# Side-chain substitutions in a minibinder for a DUF4019 protein

The target is a bacterial DUF4019 domain-containing protein.

Target sequence: MEVVDFGQFRLIRVLLLCLLTVNPSLSAKAKPSASSAADPDYVSALAAANRFLHAWQTQDHETGLLMLTNTARHHTSEDRLQEFFSPGPATQQAFEISRGRKLKAGRYAFPVALFEIREDQRWIHPRFSQIIVIRTGIDDWAIDKLP

Starting binder sequence: QGFNIPKEELLEGIRKNVKRIYKEIKKWAKEDDFDPSEDPDFLQRFLFTVAKIYNPDALEEGKKEFRKILKKL

The two are predicted to dock like this:
Amino acid sequence: MEVVDFGQFRLIRVLLLCLLTVNPSLSAKAKPSASSAADPDYVSALAAANRFLHAWQTQDHETGLLMLTNTARHHTSEDRLQEFFSPGPATQQAFEISRGRKLKAGRYAFPVALFEIREDQRWIHPRFSQIIVIRTGIDDWAIDKLP
Amino acid sequence: QGFNIPKEELLEGIRKNVKRIYKEIKKWAKEDDFDPSEDPDFLQRFLFTVAKIYNPDALEEGKKEFRKILKKL
């Protein structure tokens, strides 16, 4: 049984004190799970992957298409692009992005799980794939491979 | 949206499908597209998202059922 008692505000005070002791975050001194994730380009690439998949999830086709490189557009027929962005009726879309890897400077791959959930199909199979994100400018990232 | 399946159908769906989805993730990992040890919470996040879409009002009960099954895996 979940025993989250928010009236039990000793837990909330411990959380607040953890923020103060998270100043042992001074962990800044400790190390380093941050060291592999500290790459600012990784963070920006992940944000771009998330923006693209959120556009897909919310059926914001214009944002999604604008994020594609010419390479991604040319490797994918117009029919497949339309199918990717336009689920059938009564369909919800969801995604999860896993830890990515740097392929080279300015190019990152993120494992992703995608699924379309139809009300009349209680549980559909997720599709596992990869999204590739590249740097196209100082603060600009684009999708070089659709998942 | 409009999904609002009955709570007991959500819980039954969870019971029937979590092992299959876990096996699919392990198969994907063998194909080198995904290393599950690098993101041990991934399956849980994925399944919580599915439960939220099917019935957000029963999400906490769905989460409990997911956790129960995941402990056995």
């Amino acid at each position: 049984m979940e025993v989250v008692d928010f009236g039990q505000f000793r837990l909330i005070r411990v959380l607040l004190l953890c923020l103060l002791t998270v100043n042992p975050s001074l962990s800044a001194k400790a190390k380093p799970s941050a060291s592999s994730a500290a790459d600012p380009d990784y963070v920006s690439a992940l944000a771009a992957a998330n923006r693209f998949l959120h556009a897909w999830q919310t059926q914001d086709h214009e944002t999604g298409l604008l994020m594609l490189t010419n390479t991604a557009r040319h490797h994918t027929s117009e029919d497949r692009l339309q199918e990717f962005f336009s689920p059938g009726p009564a369909t919800q879309q969801a995604f999860e992005i896993s830890r990515g890897r740097k392929l080279k400077a300015g190019r990152y791959a993120f494992p992703v799980a995608l699924f379309e959930i139809r009300e009349d199909q209680r549980w559909i199979h997720p599709r596992f794939s990869q999204i590739i994100v590249i740097r196209t400018g100082i603060d600009d990232w684009a999708i070089d491979k659709l998942p | 949206q409009g999904f609002n399946i009955p709570k007991e159908e959500l819980l039954e769906g969870i019971r029937k499908n979590v092992k299959r989805i876990y096996k699919e993730i392990k198969k994907w990992a063998k194909e080198d597209d995904f290393d599950p040890s690098e993101d041990p919470d991934f399956l849980q996040r994925f399944l919580f998202t599915v439960a939220k879409i099917y019935n957000p009002d029963a999400l906490e009960e769905g989460k409990k059922e997911f956790r129960k099954i995941l402990k056995k895996l």

None of these binders was made or assayed, so every structure and outcome here is a computed prediction.

## 1. Ile25His

Ile25, in the binder's first helix, rests against target Phe128. Ile25His likely makes a far better binder than the starting design, and this variant becomes the incumbent, the design on which the next substitution is made.

His25 keeps the Phe128 contact while its neighbors shift. Binder Trp28 leaves target Val112, meets Ser129 and hydrogen-bonds to the Phe128 backbone, and binder Phe34 trades target Ser98 for Gln130. A flat imidazole may let these aromatic rings settle better than branched isoleucine does.

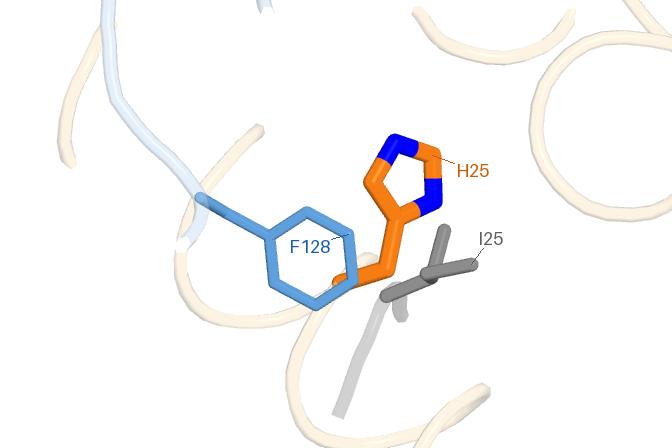
Ile25His beside target Phe128, with the old side chain gray, the new one orange and the target blue. In every panel, a dashed line is a polar contact in that particular model; some don't hold up in repeat predictions, and the text doesn't count them.

## 2. Glu9Leu

Glu9, in the binder's first helix, forms a salt bridge with target Arg122. With Glu9Leu, predicted binding comes out far weaker than for the incumbent.

No reliable bound structure emerges. Leucine cannot pair with a positive charge, so the missing salt bridge is a plausible cause.

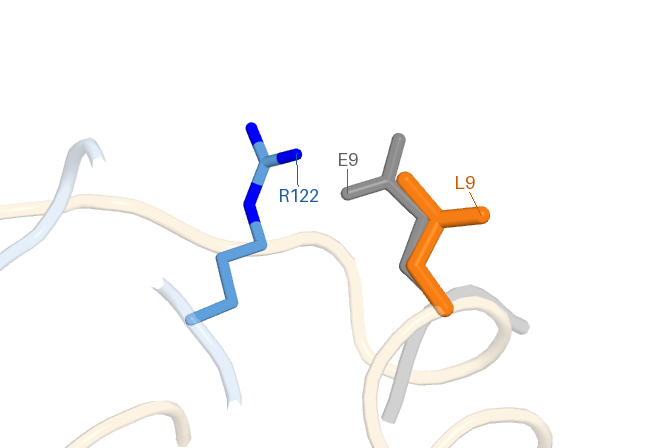
Glu9Leu overlaid on the incumbent's pose, near target Arg122.

## 3. Arg45Leu and Phe46Ile

In the binder's second helix, Arg45 makes a salt bridge with target Glu96 and a hydrogen bond to the Ile97 backbone. Its neighbor Phe46 touches target Phe95, Glu96, Ala113, Leu114, Phe115 and Pro126. It seems that Arg45Leu and Phe46Ile, placed in the incumbent, are highly unfavorable to predicted binding.

The binder's placement becomes uncertain. The pair removes both a charged anchor and a broad aromatic surface, and either loss could be responsible.

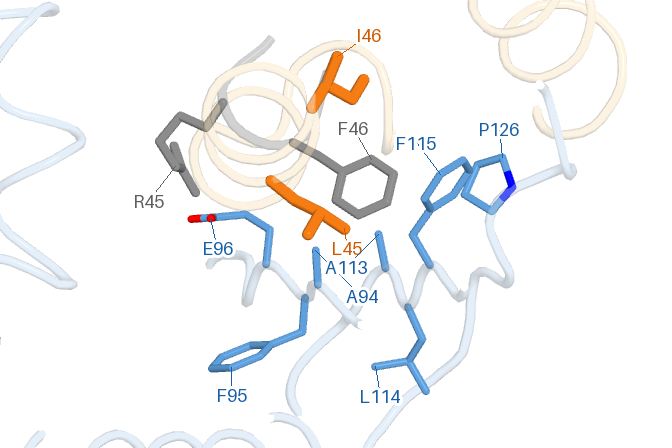
Arg45Leu and Phe46Ile overlaid on the incumbent's pose, with target residues including Glu96, Ala113 and Phe115.

## 4. Phe34Gln and Pro40Ala

Both positions lie in a binder loop, where Phe34 contacts target Arg101, Ala109, Pro111 and Gln130, while Pro40 has no lasting target partner. Phe34Gln with Pro40Ala likely gives a much poorer binder than the incumbent.

The modelled complex is too uncertain to reveal new contacts. Glutamine may fail to replace the ring's packing, or losing proline may loosen the loop.

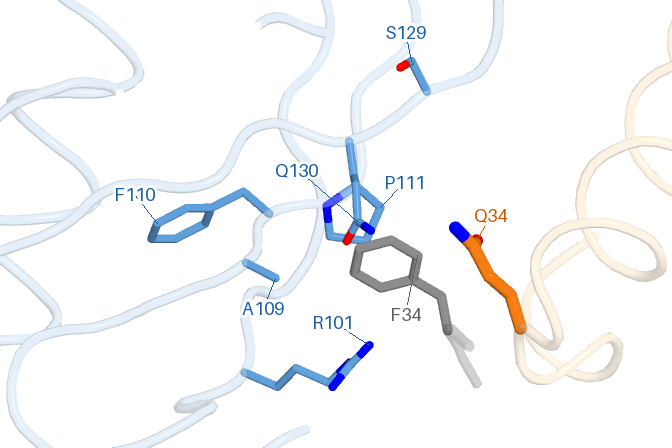
Phe34Gln among target residues including Arg101, Pro111 and Gln130.

## 5. Arg20Asn and Arg45Tyr

Arg20, in the binder's first helix, lies against target His125 and hydrogen-bonds to it, while binder Arg45 holds target Glu96 and the Ile97 backbone. With Arg20Asn and Arg45Tyr, computed binding comes out far weaker than for the incumbent.

No convincing bound arrangement appears. This second setback involving Arg45 suggests that its salt bridge matters, although each time another substitution could share the blame.

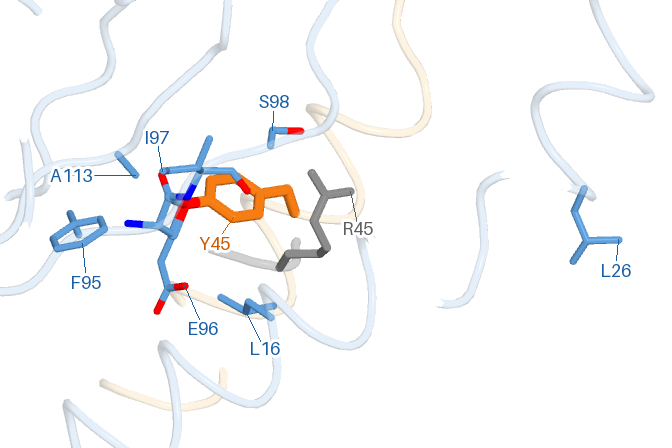
Arg45Tyr with target residues including Glu96, Ile97 and Ser98.

## 6. Ile53Trp

Ile53, late in the binder's second helix, sits against target Gln92 and Ile117. Placed in the incumbent, Ile53Trp seems strongly unfavorable to predicted binding.

The variant cannot be positioned with confidence. Both side chains are hydrophobic, so the likelier problem is shape: the large, rigid indole may not fit against these target strands.

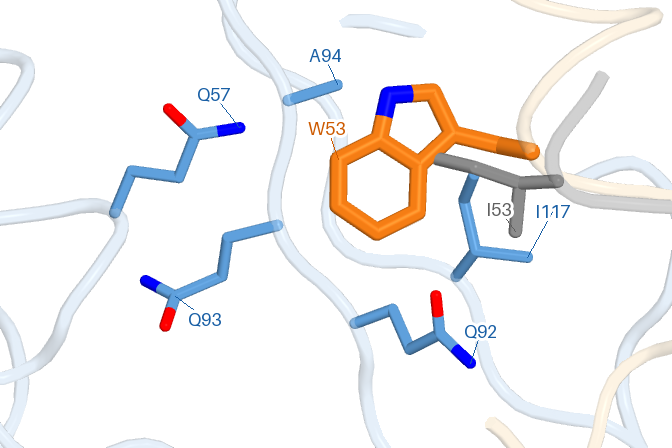
Ile53Trp overlaid on the incumbent's pose, near target Gln92, Gln93, Ala94 and Ile117.

## 7. Gly13Leu

Gly13, in the binder's first helix, only grazes target Trp123. Gly13Leu likely yields a better binder than the incumbent, and it is carried forward.

Leu13 leans on target Arg122. Binder Asn17 and Ile21 gain contact with target Ile124, and binder Tyr54 with target Phe115, while binder Ile14, Asn17 and Val50 part from target Trp123. Leucine probably helps by adding packing surface against this target loop, and it also favors a helix more than glycine does.

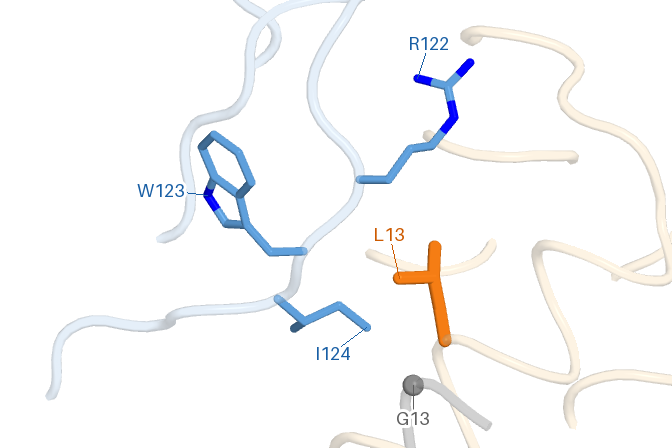
Gly13Leu beside target Arg122, Trp123 and Ile124.

## 8. Asp32Asn and Phe66Ile

Asp32, at the end of the binder's first helix, brushes target Arg101 and Gln130. Phe66, in the third helix, has no consistent target contact in the incumbent. With Asp32Asn and Phe66Ile, predicted binding comes out stronger, and both join the incumbent.

Asn32 hydrogen-bonds through its backbone to target Arg101, while Ile66 still has no regular partner. The new bond may reflect a small adjustment of the helix end, but neither substitution can be credited alone.

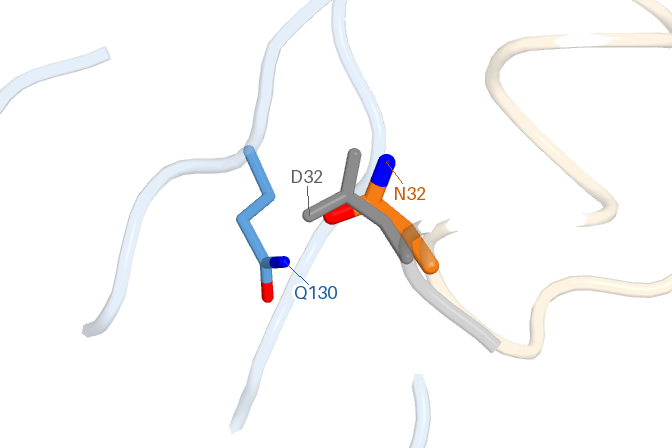
Asp32Asn near target Gln130.

## 9. Phe42Thr

Phe42, in the binder's second helix, covers target Glu96, Ile97, Ser98, Val112 and Ala113. It seems that Phe42Thr, placed in the incumbent, is unfavorable to modelled binding.

Thr42 reaches only target Ser98, forming a hydrogen bond to it, while binder Asp39 loses its own bond to that serine. Binder Asn17 gains bonds to the target backbone, but these apparently cannot repay the loss of a ring spanning two strands.

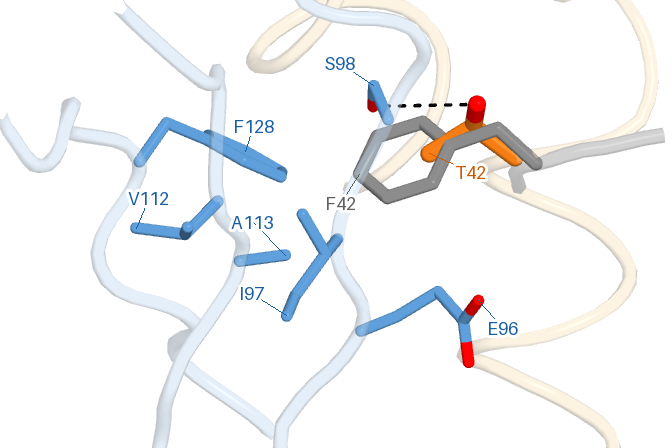
Phe42Thr with target residues including Glu96, Ser98, Val112 and Ala113.

## 10. Asp41Gly and Thr49Ser

In the binder's second helix, Asp41 makes no persistent target contact, and Thr49 skims target Ala94, Phe95 and Glu96. Asp41Gly with Thr49Ser is likely on par with the incumbent, which stays unchanged.

Ser49 still skims target Ala94 and Phe95, and contacts elsewhere are both gained and lost. Neither original side chain appears to carry much of the interface.

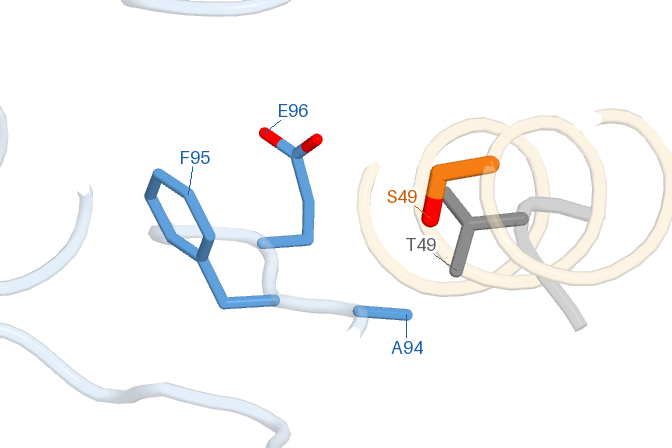
Thr49Ser beside target Ala94, Phe95 and Glu96.

## 11. Phe3Leu

Phe3, in the binder's N-terminal loop, touches target Gln92, Ile117, Arg118 and Glu119. With Phe3Leu, predicted binding comes out about equal to the incumbent's, and the substitution is not kept.

Leu3 retains all these partners except Arg118, and binder Leu13 slips off target Arg122. A smaller hydrophobic side chain seems sufficient at position 3.

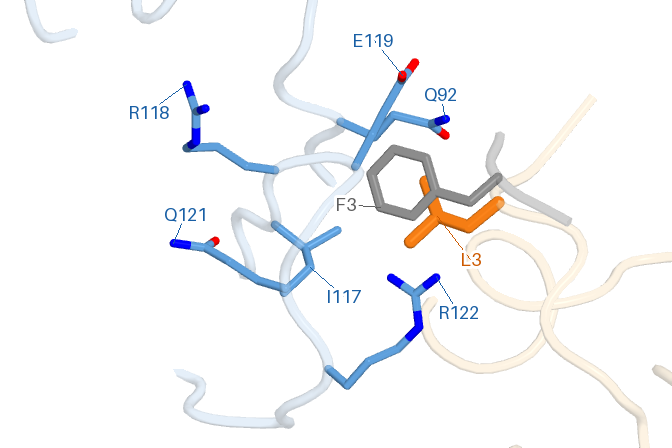
Phe3Leu with target residues including Gln92, Ile117, Arg118 and Glu119.

## 12. Leu13Ile and Tyr54Asp

Binder Leu13 rests on target Arg122. Tyr54, in the binder's second helix, meets target Phe115 and hydrogen-bonds to the Trp123 backbone. In the incumbent, Leu13Ile and Tyr54Asp together seem very unfavorable to predicted binding.

Both new residues make only glancing contact, and binder Glu9 loses its salt bridge to target Arg122. Short, charged aspartate probably cannot replace tyrosine's reach and packing, though isoleucine's branching near the backbone may also disturb the fit.

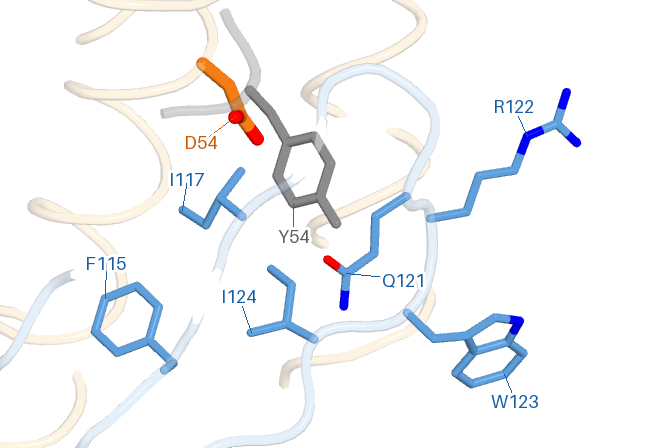
Tyr54Asp with target residues including Phe115, Ile117 and Trp123.

## 13. Phe42Arg

The incumbent's Phe42 spans target Glu96, Ile97, Ser98, Val112 and Ala113. Phe42Arg likely produces a far poorer binder.

Arg42 forms a salt bridge with target Glu96 and a hydrogen bond to the Ile97 backbone, but binder Arg45 loses its own bond to that backbone. Like threonine, arginine misses target Val112 and Ala113. Both results suggest that nonpolar packing here is worth more than new polar bonds, especially with partners the binder already engages.

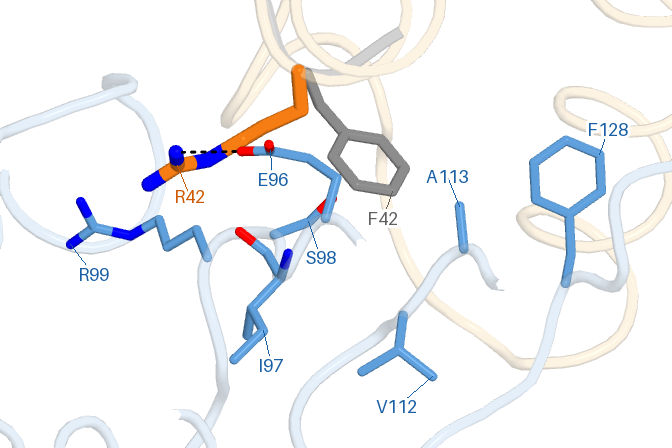
Phe42Arg with target residues including Glu96, Ile97, Val112 and Ala113.

## 14. Val50Ala

Val50, in the binder's second helix, nestles against target Phe115 and Ile124. With Val50Ala, computed binding comes out weaker than for the incumbent.

Ala50 reaches only Phe115, and binder Phe46 loses target Phe95 and Leu114. Despite some new contacts elsewhere, removing two methyl groups probably leaves this hydrophobic patch underfilled.

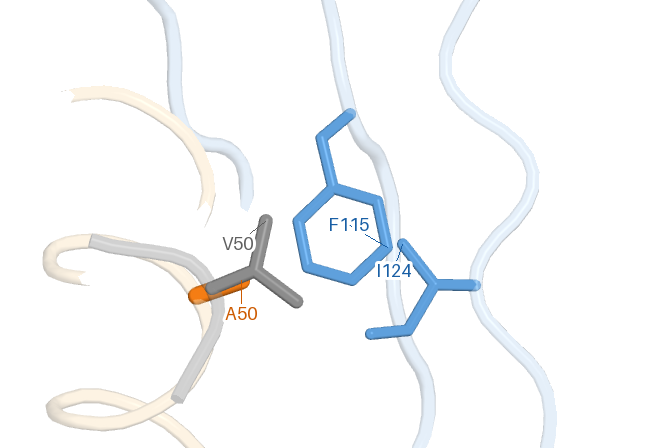
Val50Ala beside target Phe115 and Ile124.

## 15. Gln1Ser

Gln1, at the binder's N-terminus, has no stable hold on the target. Placed in the incumbent, Gln1Ser seems inconsequential for predicted binding and is not retained.

Ser1 just brushes target Gln92, as might be expected of a mobile chain end that contributes little.

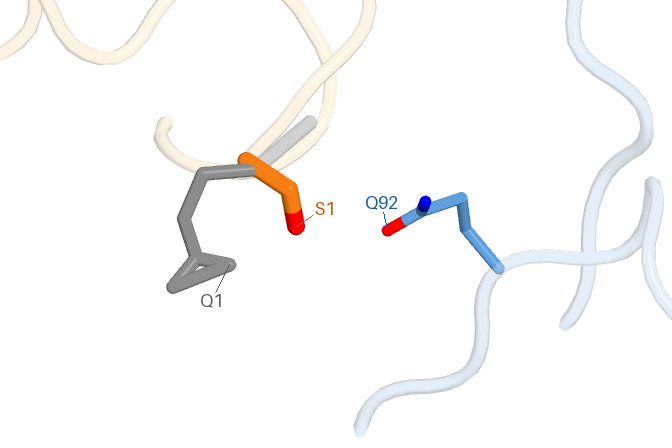
Gln1Ser near target Gln92.

## 16. Asp33Tyr

Asp33, in the loop after the binder's first helix, hydrogen-bonds through its backbone to target Arg101. Asp33Tyr likely leaves the binder on par with the incumbent, so Asp33 stays.

Tyr33 keeps the same bond, and binder Tyr54 adds contact with target Ile117. The tolerance probably arises because a backbone bond needs no particular side chain.

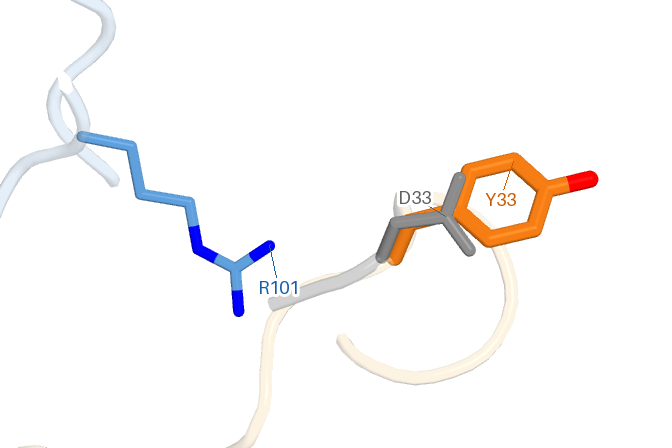
Asp33Tyr beside target Arg101.

## What this target wants from a binder

The best design overall is variant 8, which carries Gly13Leu, Ile25His, Asp32Asn and Phe66Ile. It is predicted to bind far better than the start, with a confidently modelled interface.

Final binder sequence: QGFNIPKEELLELIRKNVKRIYKEHKKWAKENDFDPSEDPDFLQRFLFTVAKIYNPDALEEGKKEIRKILKKL

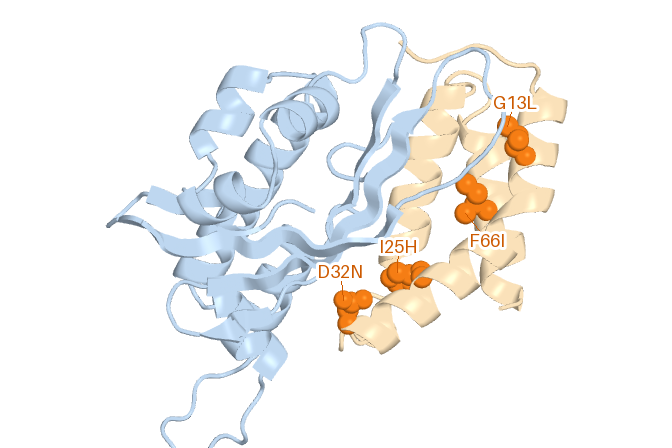
The final complex, with the target pale blue, the binder pale orange and side chains that differ from the start as orange spheres.

The predictions favor a fitted hydrophobic face on the binder's second helix, laid across the target's strands. Single substitutions support phenylalanine at 42, valine over alanine at 50 and isoleucine over tryptophan at 53. On the first helix, they favor Glu9 and Leu13 against target Arg122, and His25 alongside Trp28 against target Phe128.

Evidence from paired substitutions is less direct, but it supports keeping the binder's aromatic Phe34, Phe46 and Tyr54, its Arg20, and its Arg45 opposite target Glu96. Binder Asn32 and Ile66 are favored as a pair, while positions 1, 3, 33, 41 and 49 tolerate the changes tried.

The predictions argue against removing the binder's salt bridges, crowding position 53, shrinking position 50, or trading the ring at 42 for a polar side chain, even one that makes new hydrogen bonds.